A tryptophan just short of the chain's end sits in a binding site on the RNHCP domain-containing protein from Syntrophomonadaceae, in the company of other aromatic rings, acidic side chains and exposed backbone. This site was the target for a 118-residue nanobody, numbered here sequentially along its chain. All structures and binding effects that follow were predicted by computer, and none was measured in a lab.

The target: MLKPEGVKLSIQCPACKRSSEEYSWTMKTAAMFSIGEDTCPGVLQVMLATLDGEGEYFDGYRMVCPRCHNGVNFDEIQLPAEEEIRAYAEAAGEEYRNLWL

The starting nanobody: EVQLVESGGGLVQPGGSLRLSCAASDYPISRYNVGWYRQAPGKGREFVAAISRRGRPKYADSVKGRFTISRDNSKNTVYLQMNSLRAEDTAVYYCAARDPDDFHSLYWGQGTQVTVSS

Modelled complex:
């Protein structure tokens, strides 16, 4: 059971300007870049690392928009508010926060 | 492109220790964030530990407190010290270098087998 239940966090694609939930970004990104199970971290994990001053582990992380399919550097997105990200992470749970696909 | 060679795997009893090495050639290991991944039979490859270019480590929850990753840029090598080994640690261990300009560009070593068995 991967999808967080009853919560959403929306991320706007800088290329197509459409918003999609974090789960969809994570699934599309892993579908593009994971070449073996558990080698691609979820977008939430990268966001949390960035907020915690630990983003260097994920330097160069690229995401794939689930709507337009463009590759997007993590640096190009407008991060949601920190409190919104943390509330989402709490609701999503520890297993999802540590997800690698 | 960087070339990586793992070594230090072997057969060890539960509770034992091993030290894995990931030696780089053709480019300085100091250019890369380096991680260790493992793959048990019939399972996917999973994250174990990583160390940033500045030497900050990150660990999977399953290995925290037992494994230590380190780097020695003067020897062009990254190490994984594995203590208190358990049967579930049995896997092929791979090191991977990540290009800081493209996280998803991974340069893999060939892998080294670790077997933890009575």
């Amino acid at each position: 059971m991967l999808k967080p239940e009853g919560v959403k966090l929306s991320i706007q694609c800088p290329a197509c300007k459409r918003s999609s939930e974090e789960y969809s970004w994570t699934m599309k990104t892993a579908a593009m870049f994971s070449i073996g199970e558990d080698t691609c971290p979820g977008v939430l994990q990268v966001m949390l690392a960035t907020l915690d001053g630990e983003g260097e582990y994920f330097d160069g992380y690229r995401m794939v928009c689930p709507r337009c399919h463009n590759g997007v550097n993590f640096d190009e997105i407008q991060l949601p508010a920190e409190e919104e990200i943390r509330a989402y992470a709490e609701a999503a749970g520890e297993e999802y926060r540590n997800l690698w696909l | 492109e960087v070339q990586l060679v793992e070594s230090g795997g072997g057969l060890v009893q539960p509770g034992g220790s091993l030290r894995l090495s990931c030696a780089a050639s053709d480019y300085p290991i100091s250019r890369y964030n380096v991680g260790w991944y493992r793959q048990a039979p019939g399972k996917g490859r999973e994250f174990v530990a990583a160390i940033s270019r500045r030497g900050r480590p990150k660990y999977a929850d399953s290995v925290k407190g037992r494994f230590t990753i380190s780097r020695d840029n003067s020897k062009n090598t990254v190490y994984l010290q594995m203590n208190s080994l358990r049967a579930e640690d049995t896997a092929v261990y791979y090191c991977a270098a990540r290009d800081p300009d493209d996280f998803h560009s991974l340069y893999w070593g060939q892998g080294t087998q670790v077997t933890v068995s009575s």

At the outset, the nanobody's CDR2 loop lay against the target's Glu56, Tyr57 and Asp59. Its CDR3 loop reached a patch that included the target's Phe33, Pro41, Phe58, Tyr61 and that tryptophan, Trp100. Each variant was built on the best design so far, called the parent.

With His104Glu in CDR3, the target was predicted to be held far more weakly. The histidine had rested on the target's Phe33, Tyr61 and Arg62 and hydrogen-bonded to the Arg62 backbone. With glutamate, no reliable binding pose emerged. A carboxylate was probably a poor substitute for a ring among aromatic neighbours, even with an arginine nearby.

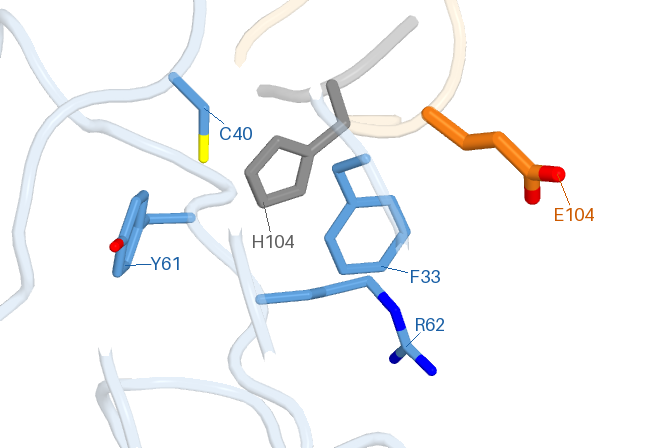
His104Glu laid onto the parent's pose near Phe33, Tyr61 and Arg62, with the old side chain gray, the new one orange and target residues blue. Throughout, dashed lines are the polar contacts of just the one model drawn; the discussion ignores those that don't recur across predictions.

Introducing Arg98Glu, also in CDR3, sharply lowered predicted binding. The arginine had donated a hydrogen bond to the backbone of the target's Thr39, which a charged glutamate cannot do, and the variant could not be placed with confidence. Reversing the charge may also have sat badly with this acidic target.

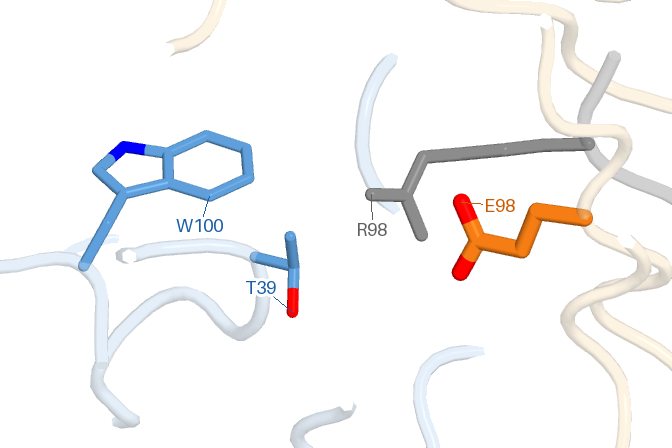
Arg98Glu beside the target's Thr39 and Trp100.

Predicted binding after His104Tyr was stronger. Tyrosine kept the histidine's contacts with Phe33, Tyr61 and Arg62, hydrogen bond included, so its larger ring may simply have covered the patch better. Elsewhere, the nanobody's Arg56 reached the target's Glu54, while framework residue Phe47 left the target's Trp100. This variant became the parent.

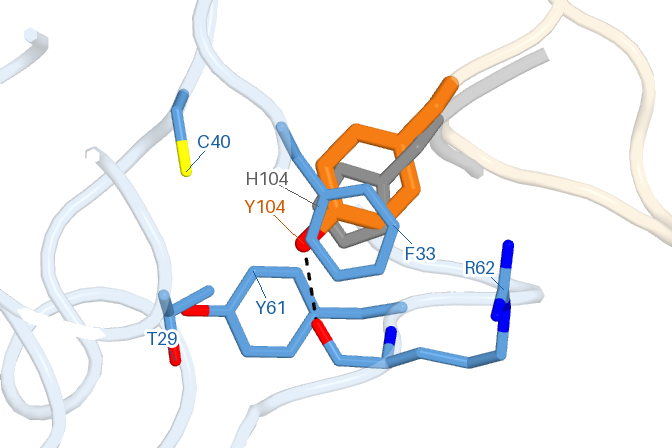
His104Tyr among the target's Phe33, Cys40, Tyr61 and Arg62.

Pro100Ser in CDR3 made the nanobody a better binder in the model. The parent's proline only grazed the target's Asp59 and Gly60, whereas serine made a backbone-to-backbone hydrogen bond with Gly60. The nanobody's Asn33, Ala50 and Ser52 also gained contacts with the target's Tyr57. Releasing proline's backbone constraint perhaps let the loops settle, and Ser100 was carried forward alongside Tyr104.

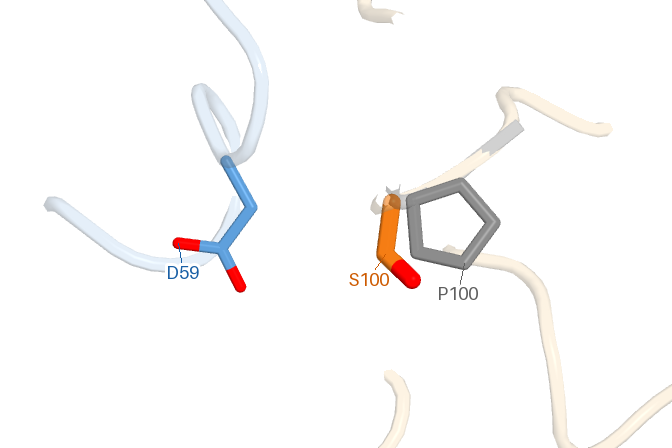
Pro100Ser next to the target's Asp59.

With Ile51Met in CDR2, the computed hold on the target was about equally tight. Both side chains merely brushed the target's Tyr57, suggesting that this position contributed little directly. The nanobody's Asn33 and Ala50 each lost a contact with Tyr57 at no evident cost, and the parent was retained.

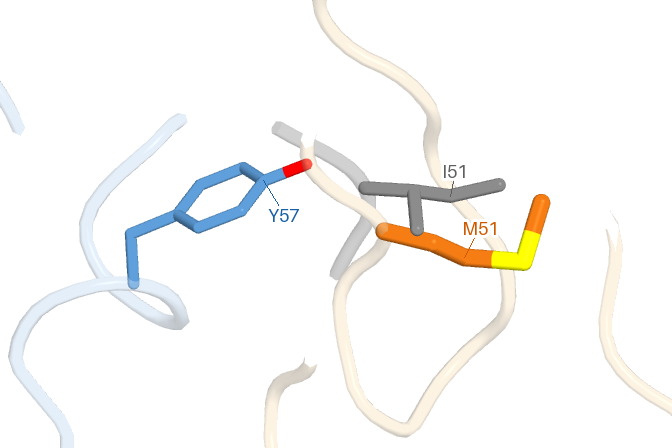
Ile51Met near the target's Tyr57.

Introducing Tyr104Trp cut predicted binding steeply. Tryptophan kept the tyrosine's contacts and added the target's Cys40 and Pro41. Across the interface, however, the nanobody's Asn33, Ala50 and Ser52 lost contacts with Tyr57, while Pro57 gained a backbone hydrogen bond to it. The double ring may have been too bulky to let both ends of the interface sit well together.

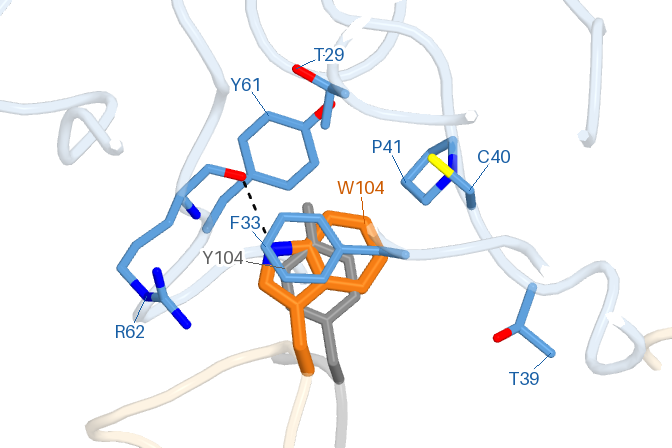
Tyr104Trp among the target's Phe33, Cys40, Pro41, Tyr61 and Arg62.

Modelled binding after Arg56Ser in CDR2 was much weaker. The arginine had formed a salt bridge with the target's Glu54, a hydrogen bond to the Gly53 backbone and a backbone hydrogen bond with Tyr57. Serine has neither the reach nor the charge for that salt bridge, which may explain why no convincing pose was found.

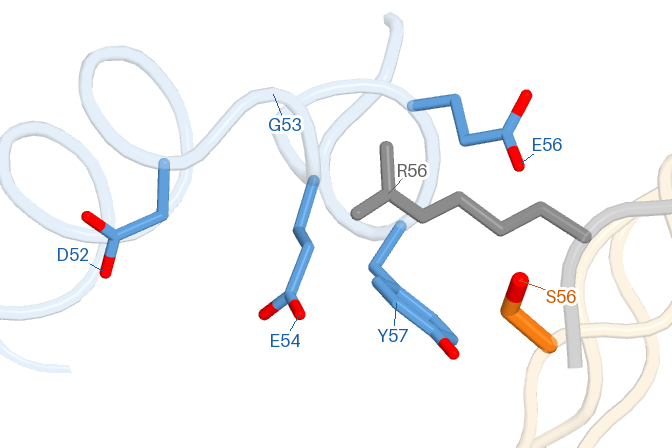
Arg56Ser beside the target's Gly53, Glu54, Glu56 and Tyr57.

Together, Phe103Trp and Tyr104Ile made the predicted binding far worse. The CDR3 residue Phe103 had nestled against the target's Pro41, Phe58, Gly60, Tyr61 and Trp100, with a backbone hydrogen bond to Gly60. Enlarging that ring while swapping its neighbour for a branched aliphatic side chain left no dependable pose. Either mutation could have been responsible.

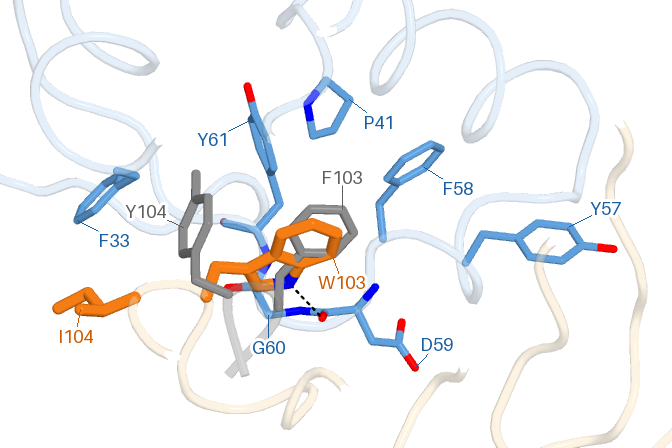
Phe103Trp and Tyr104Ile with the target's Phe33, Pro41, Phe58 and Tyr61.

With Ala50Ser and Tyr104Met, the target was expected to be held much more loosely. Ala50 in CDR2 had touched the target's Tyr57 and hydrogen-bonded to it through the backbone, while Tyr104 had covered Phe33, Tyr61 and Arg62. The variant's pose was uncertain, and the effect of adding a hydroxyl could not be separated from that of removing a ring.

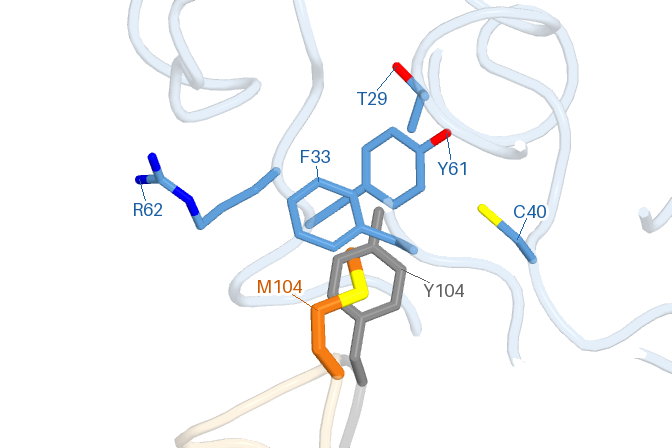
Tyr104Met near the target's Phe33, Tyr61 and Arg62.

Introducing Arg98Met greatly reduced computed binding. In this parent the arginine made only glancing contact with the target's Tyr57 and Trp100, yet methionine gave no trustworthy pose. The contacts did not explain so large a loss. As with glutamate here, the missing positive charge, or a role in shaping CDR3, may have mattered.

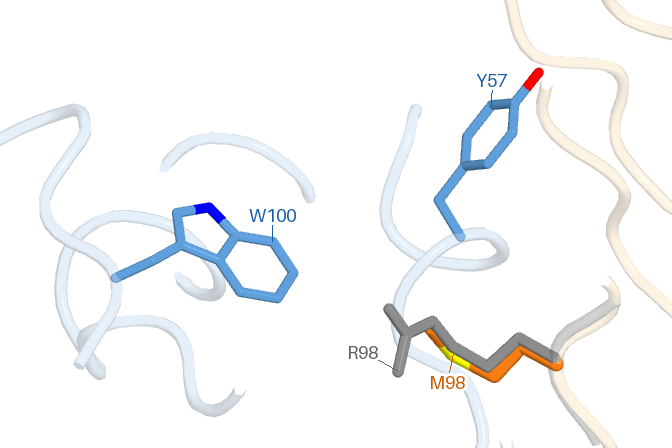
Arg98Met laid onto the parent's pose near the target's Tyr57 and Trp100.

Binding after Arg53His in CDR2 was predicted to be stronger. A salt bridge with the target's Asp59 became a hydrogen bond to the same residue. The nanobody's Asn33 gained a hydrogen bond to the Tyr57 backbone, and its Arg54 lost a salt bridge with Glu56. The compact histidine perhaps allowed a closer fit that outweighed the lost ion pairs. His53 joined Ser100 and Tyr104 in the new parent.

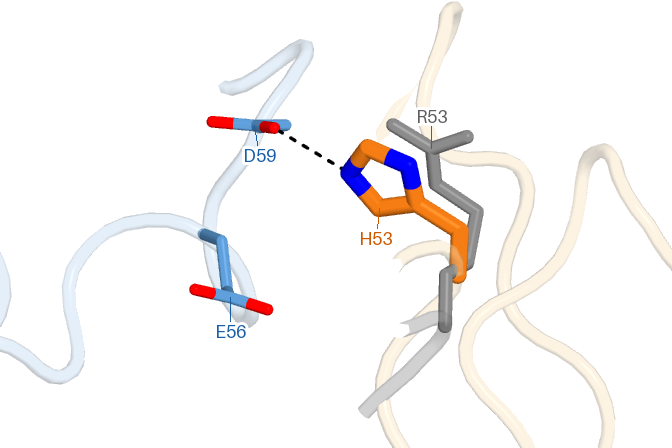
Arg53His beside the target's Glu56 and Asp59.

Phe103Leu made the nanobody a far poorer binder in the model. Leucine still touched the target's Pro41, Phe58 and Tyr61, but lost Trp100 and Gly60, including the backbone hydrogen bond. The nanobody's Asn33 and Tyr104 each dropped a contact too, although Arg98 picked up Thr39 and Trp100. Hydrophobicity alone seemed insufficient without the breadth of a flat ring.

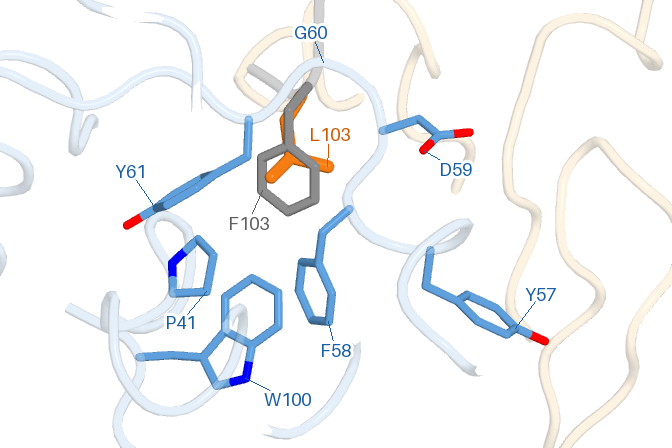
Phe103Leu among the target's Pro41, Phe58, Gly60, Tyr61 and Trp100.

With Arg98Lys and Phe103Ser, the predicted grip on the target was far weaker, and no pose could be assigned confidently. Lysine preserved the charge of a residue with little direct contact, while serine removed the ring from its hydrophobic pocket. Given the leucine result, serine was the likelier cause, though lysine was never tested alone.

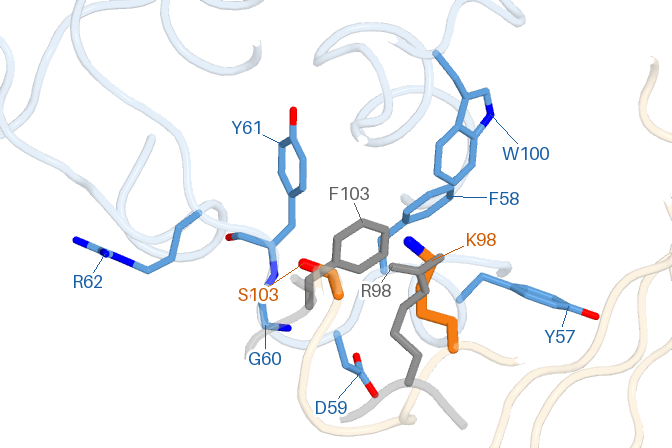
Phe103Ser and Arg98Lys near the target's Tyr57, Phe58, Tyr61 and Trp100.

Introducing Asp102Phe and Tyr104Phe in CDR3 raised predicted binding. Asp102 had hardly reached the target's Gly60, but Phe102 lay against Phe33 and Arg62. Phe104 kept Phe33 and Tyr61, added Cys40, and gave up Arg62 along with its hydrogen bond. The two rings appeared to share out the patch, though neither could be credited separately. Both entered the parent, with His53 and Ser100.

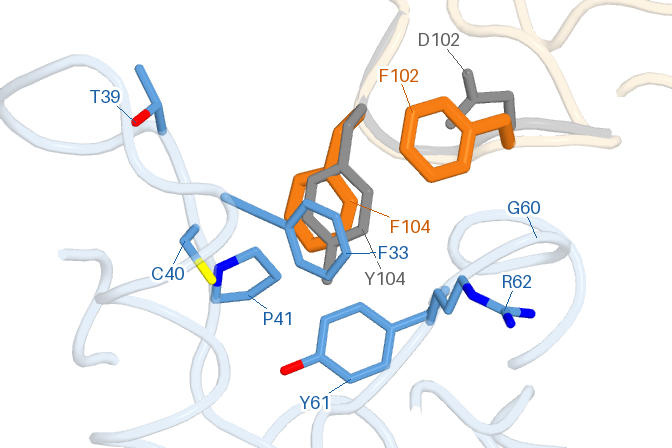
Asp102Phe and Tyr104Phe around the target's Phe33, Cys40, Tyr61 and Arg62.

Computed binding after Ser52Arg in CDR2 was much weaker. The serine had fitted against the target's Glu56 and Tyr57, hydrogen-bonding to both. Arginine might look like a natural partner for a glutamate, but it yielded no credible pose, probably because this close approach left no room for a long side chain.

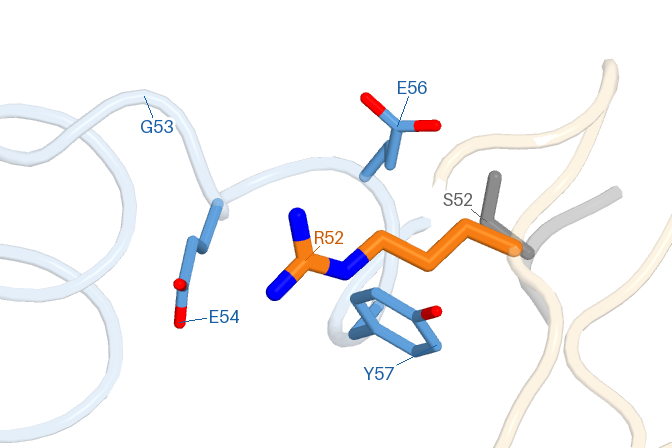
Ser52Arg laid onto the parent's pose beside the target's Glu54, Glu56 and Tyr57.

Lys58Asn, also in CDR2, made the nanobody bind far worse in the prediction. The lysine had leaned on the target's Tyr57, and with asparagine the placement became unreliable. A lysine's long hydrocarbon stem and positive tip both suit an aromatic ring, so the short, neutral amide plausibly offered too little.

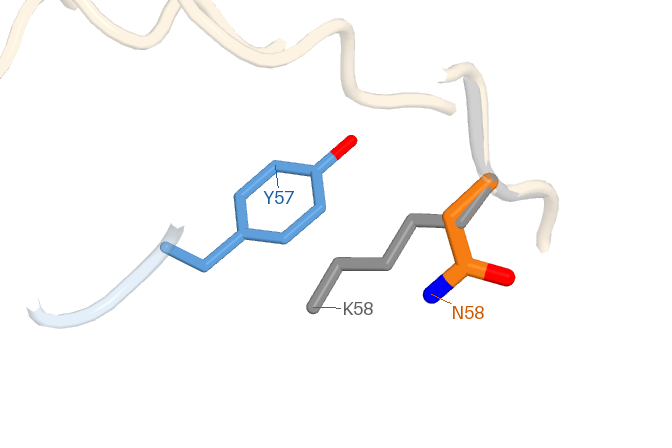
Lys58Asn laid onto the parent's pose next to the target's Tyr57.

With Ser100Tyr and Phe103Leu, the target was held much less tightly in the model, and the pose shifted. Tyr100 rested on the target's Asp59 in place of serine's backbone bond to Gly60. Leu103 left the pocket for Phe33, while Phe104 lost Phe33 and Cys40. New contacts from the nanobody's His53 and Arg98 did not compensate. Leucine had already been costly alone, so the tyrosine's share was unclear.

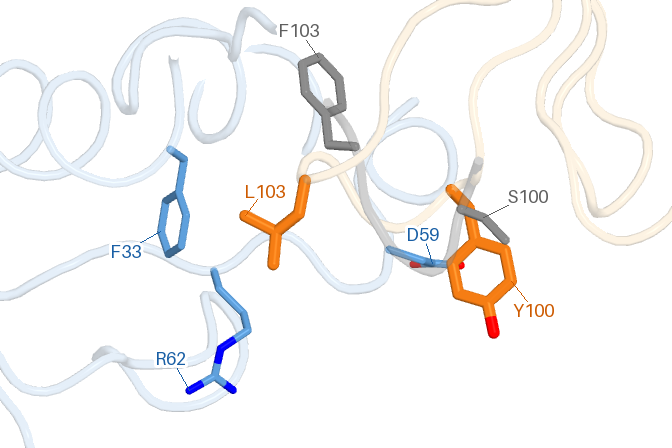
Ser100Tyr and Phe103Leu near the target's Phe33, Asp59 and Arg62, with the parent laid onto the new pose.

Introducing Asp99Tyr and Phe103Arg lowered predicted binding substantially, and again the nanobody moved. Asp99 in CDR3 had skimmed the target's Asp59, and tyrosine found no lasting contact. Arg103 only grazed Phe33, Phe104 moved from Phe33 to Phe58, and Ser100 lost its bond to Gly60. A charged side chain was probably unsuited to the hydrophobic pocket, although the two mutations were not separated.

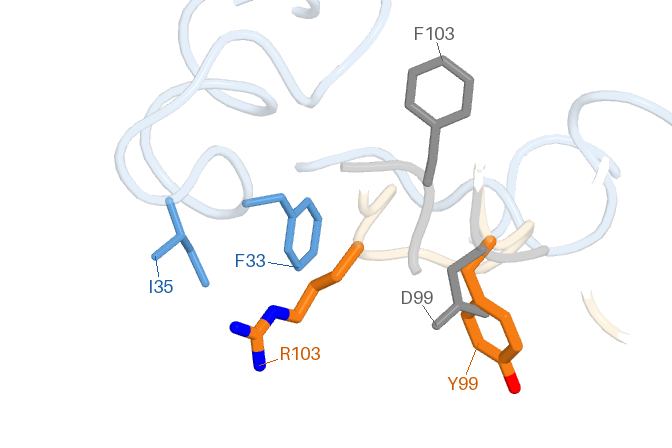
Asp99Tyr and Phe103Arg with the target's Phe33 and Ile35, the parent laid onto the new pose.

Binding after Ser100Gln was predicted to be far weaker. Glutamine kept the backbone hydrogen bond with the target's Gly60, and the nanobody's Arg54 regained its salt bridge with Glu56. However, Asn33, Ala50 and Ser52 lost the Tyr57 contacts that had arrived with serine. Position 100 seemed to need a residue that was small as well as less constrained than proline.

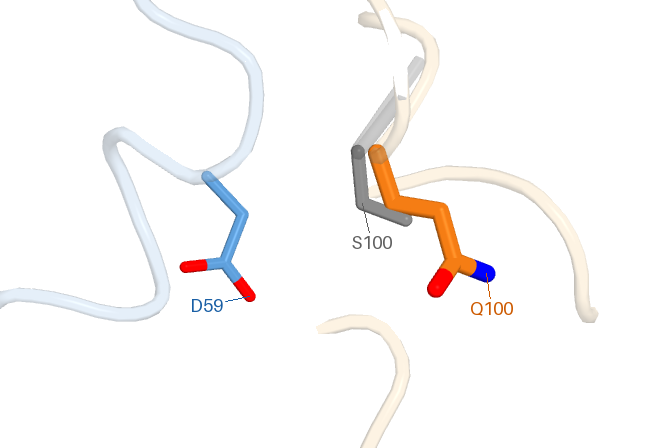
Ser100Gln next to the target's Asp59.

The best design overall therefore carried Arg53His, Pro100Ser, Asp102Phe and His104Phe, the last reached by way of tyrosine. It was predicted to bind far better than the starting nanobody, with a confidently modelled interface.

Its sequence: EVQLVESGGGLVQPGGSLRLSCAASDYPISRYNVGWYRQAPGKGREFVAAISHRGRPKYADSVKGRFTISRDNSKNTVYLQMNSLRAEDTAVYYCAARDSDFFFSLYWGQGTQVTVSS

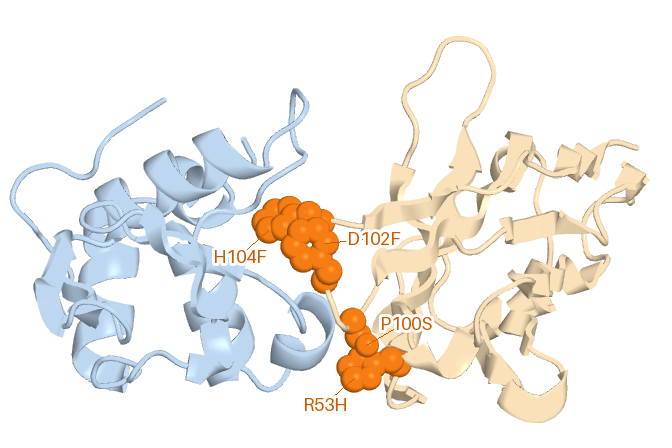
The final complex, with the target pale blue, the nanobody pale orange and the side chains that differ from the start as orange spheres.

For this target, the predictions favored aromatic rings in CDR3. The nanobody's Phe103 filled the pocket formed by the target's Pro41, Phe58, Gly60, Tyr61 and Trp100, and every variant that replaced it fared much worse. Position 104 suited a six-membered ring against Phe33 and Tyr61, either tyrosine or phenylalanine paired with Phe102, and did poorly with glutamate or tryptophan. Position 100 favored serine over proline or glutamine, with its backbone bonded to the target's Gly60.

Around the target's Glu56, Tyr57 and Asp59, the predictions favored a close fit with plenty of hydrogen bonds. That meant keeping the nanobody's Asn33 and Ala50 against Tyr57, a small serine at 52, histidine at 53 facing Asp59, and the long, basic Arg56 and Lys58. Arg98 was also worth keeping, despite its sparse contacts. The changes to avoid were extra bulk at 52 or 100, loss of the basic side chains at 56, 58 or 98, and any attempt to fill the pocket at 103 without a ring.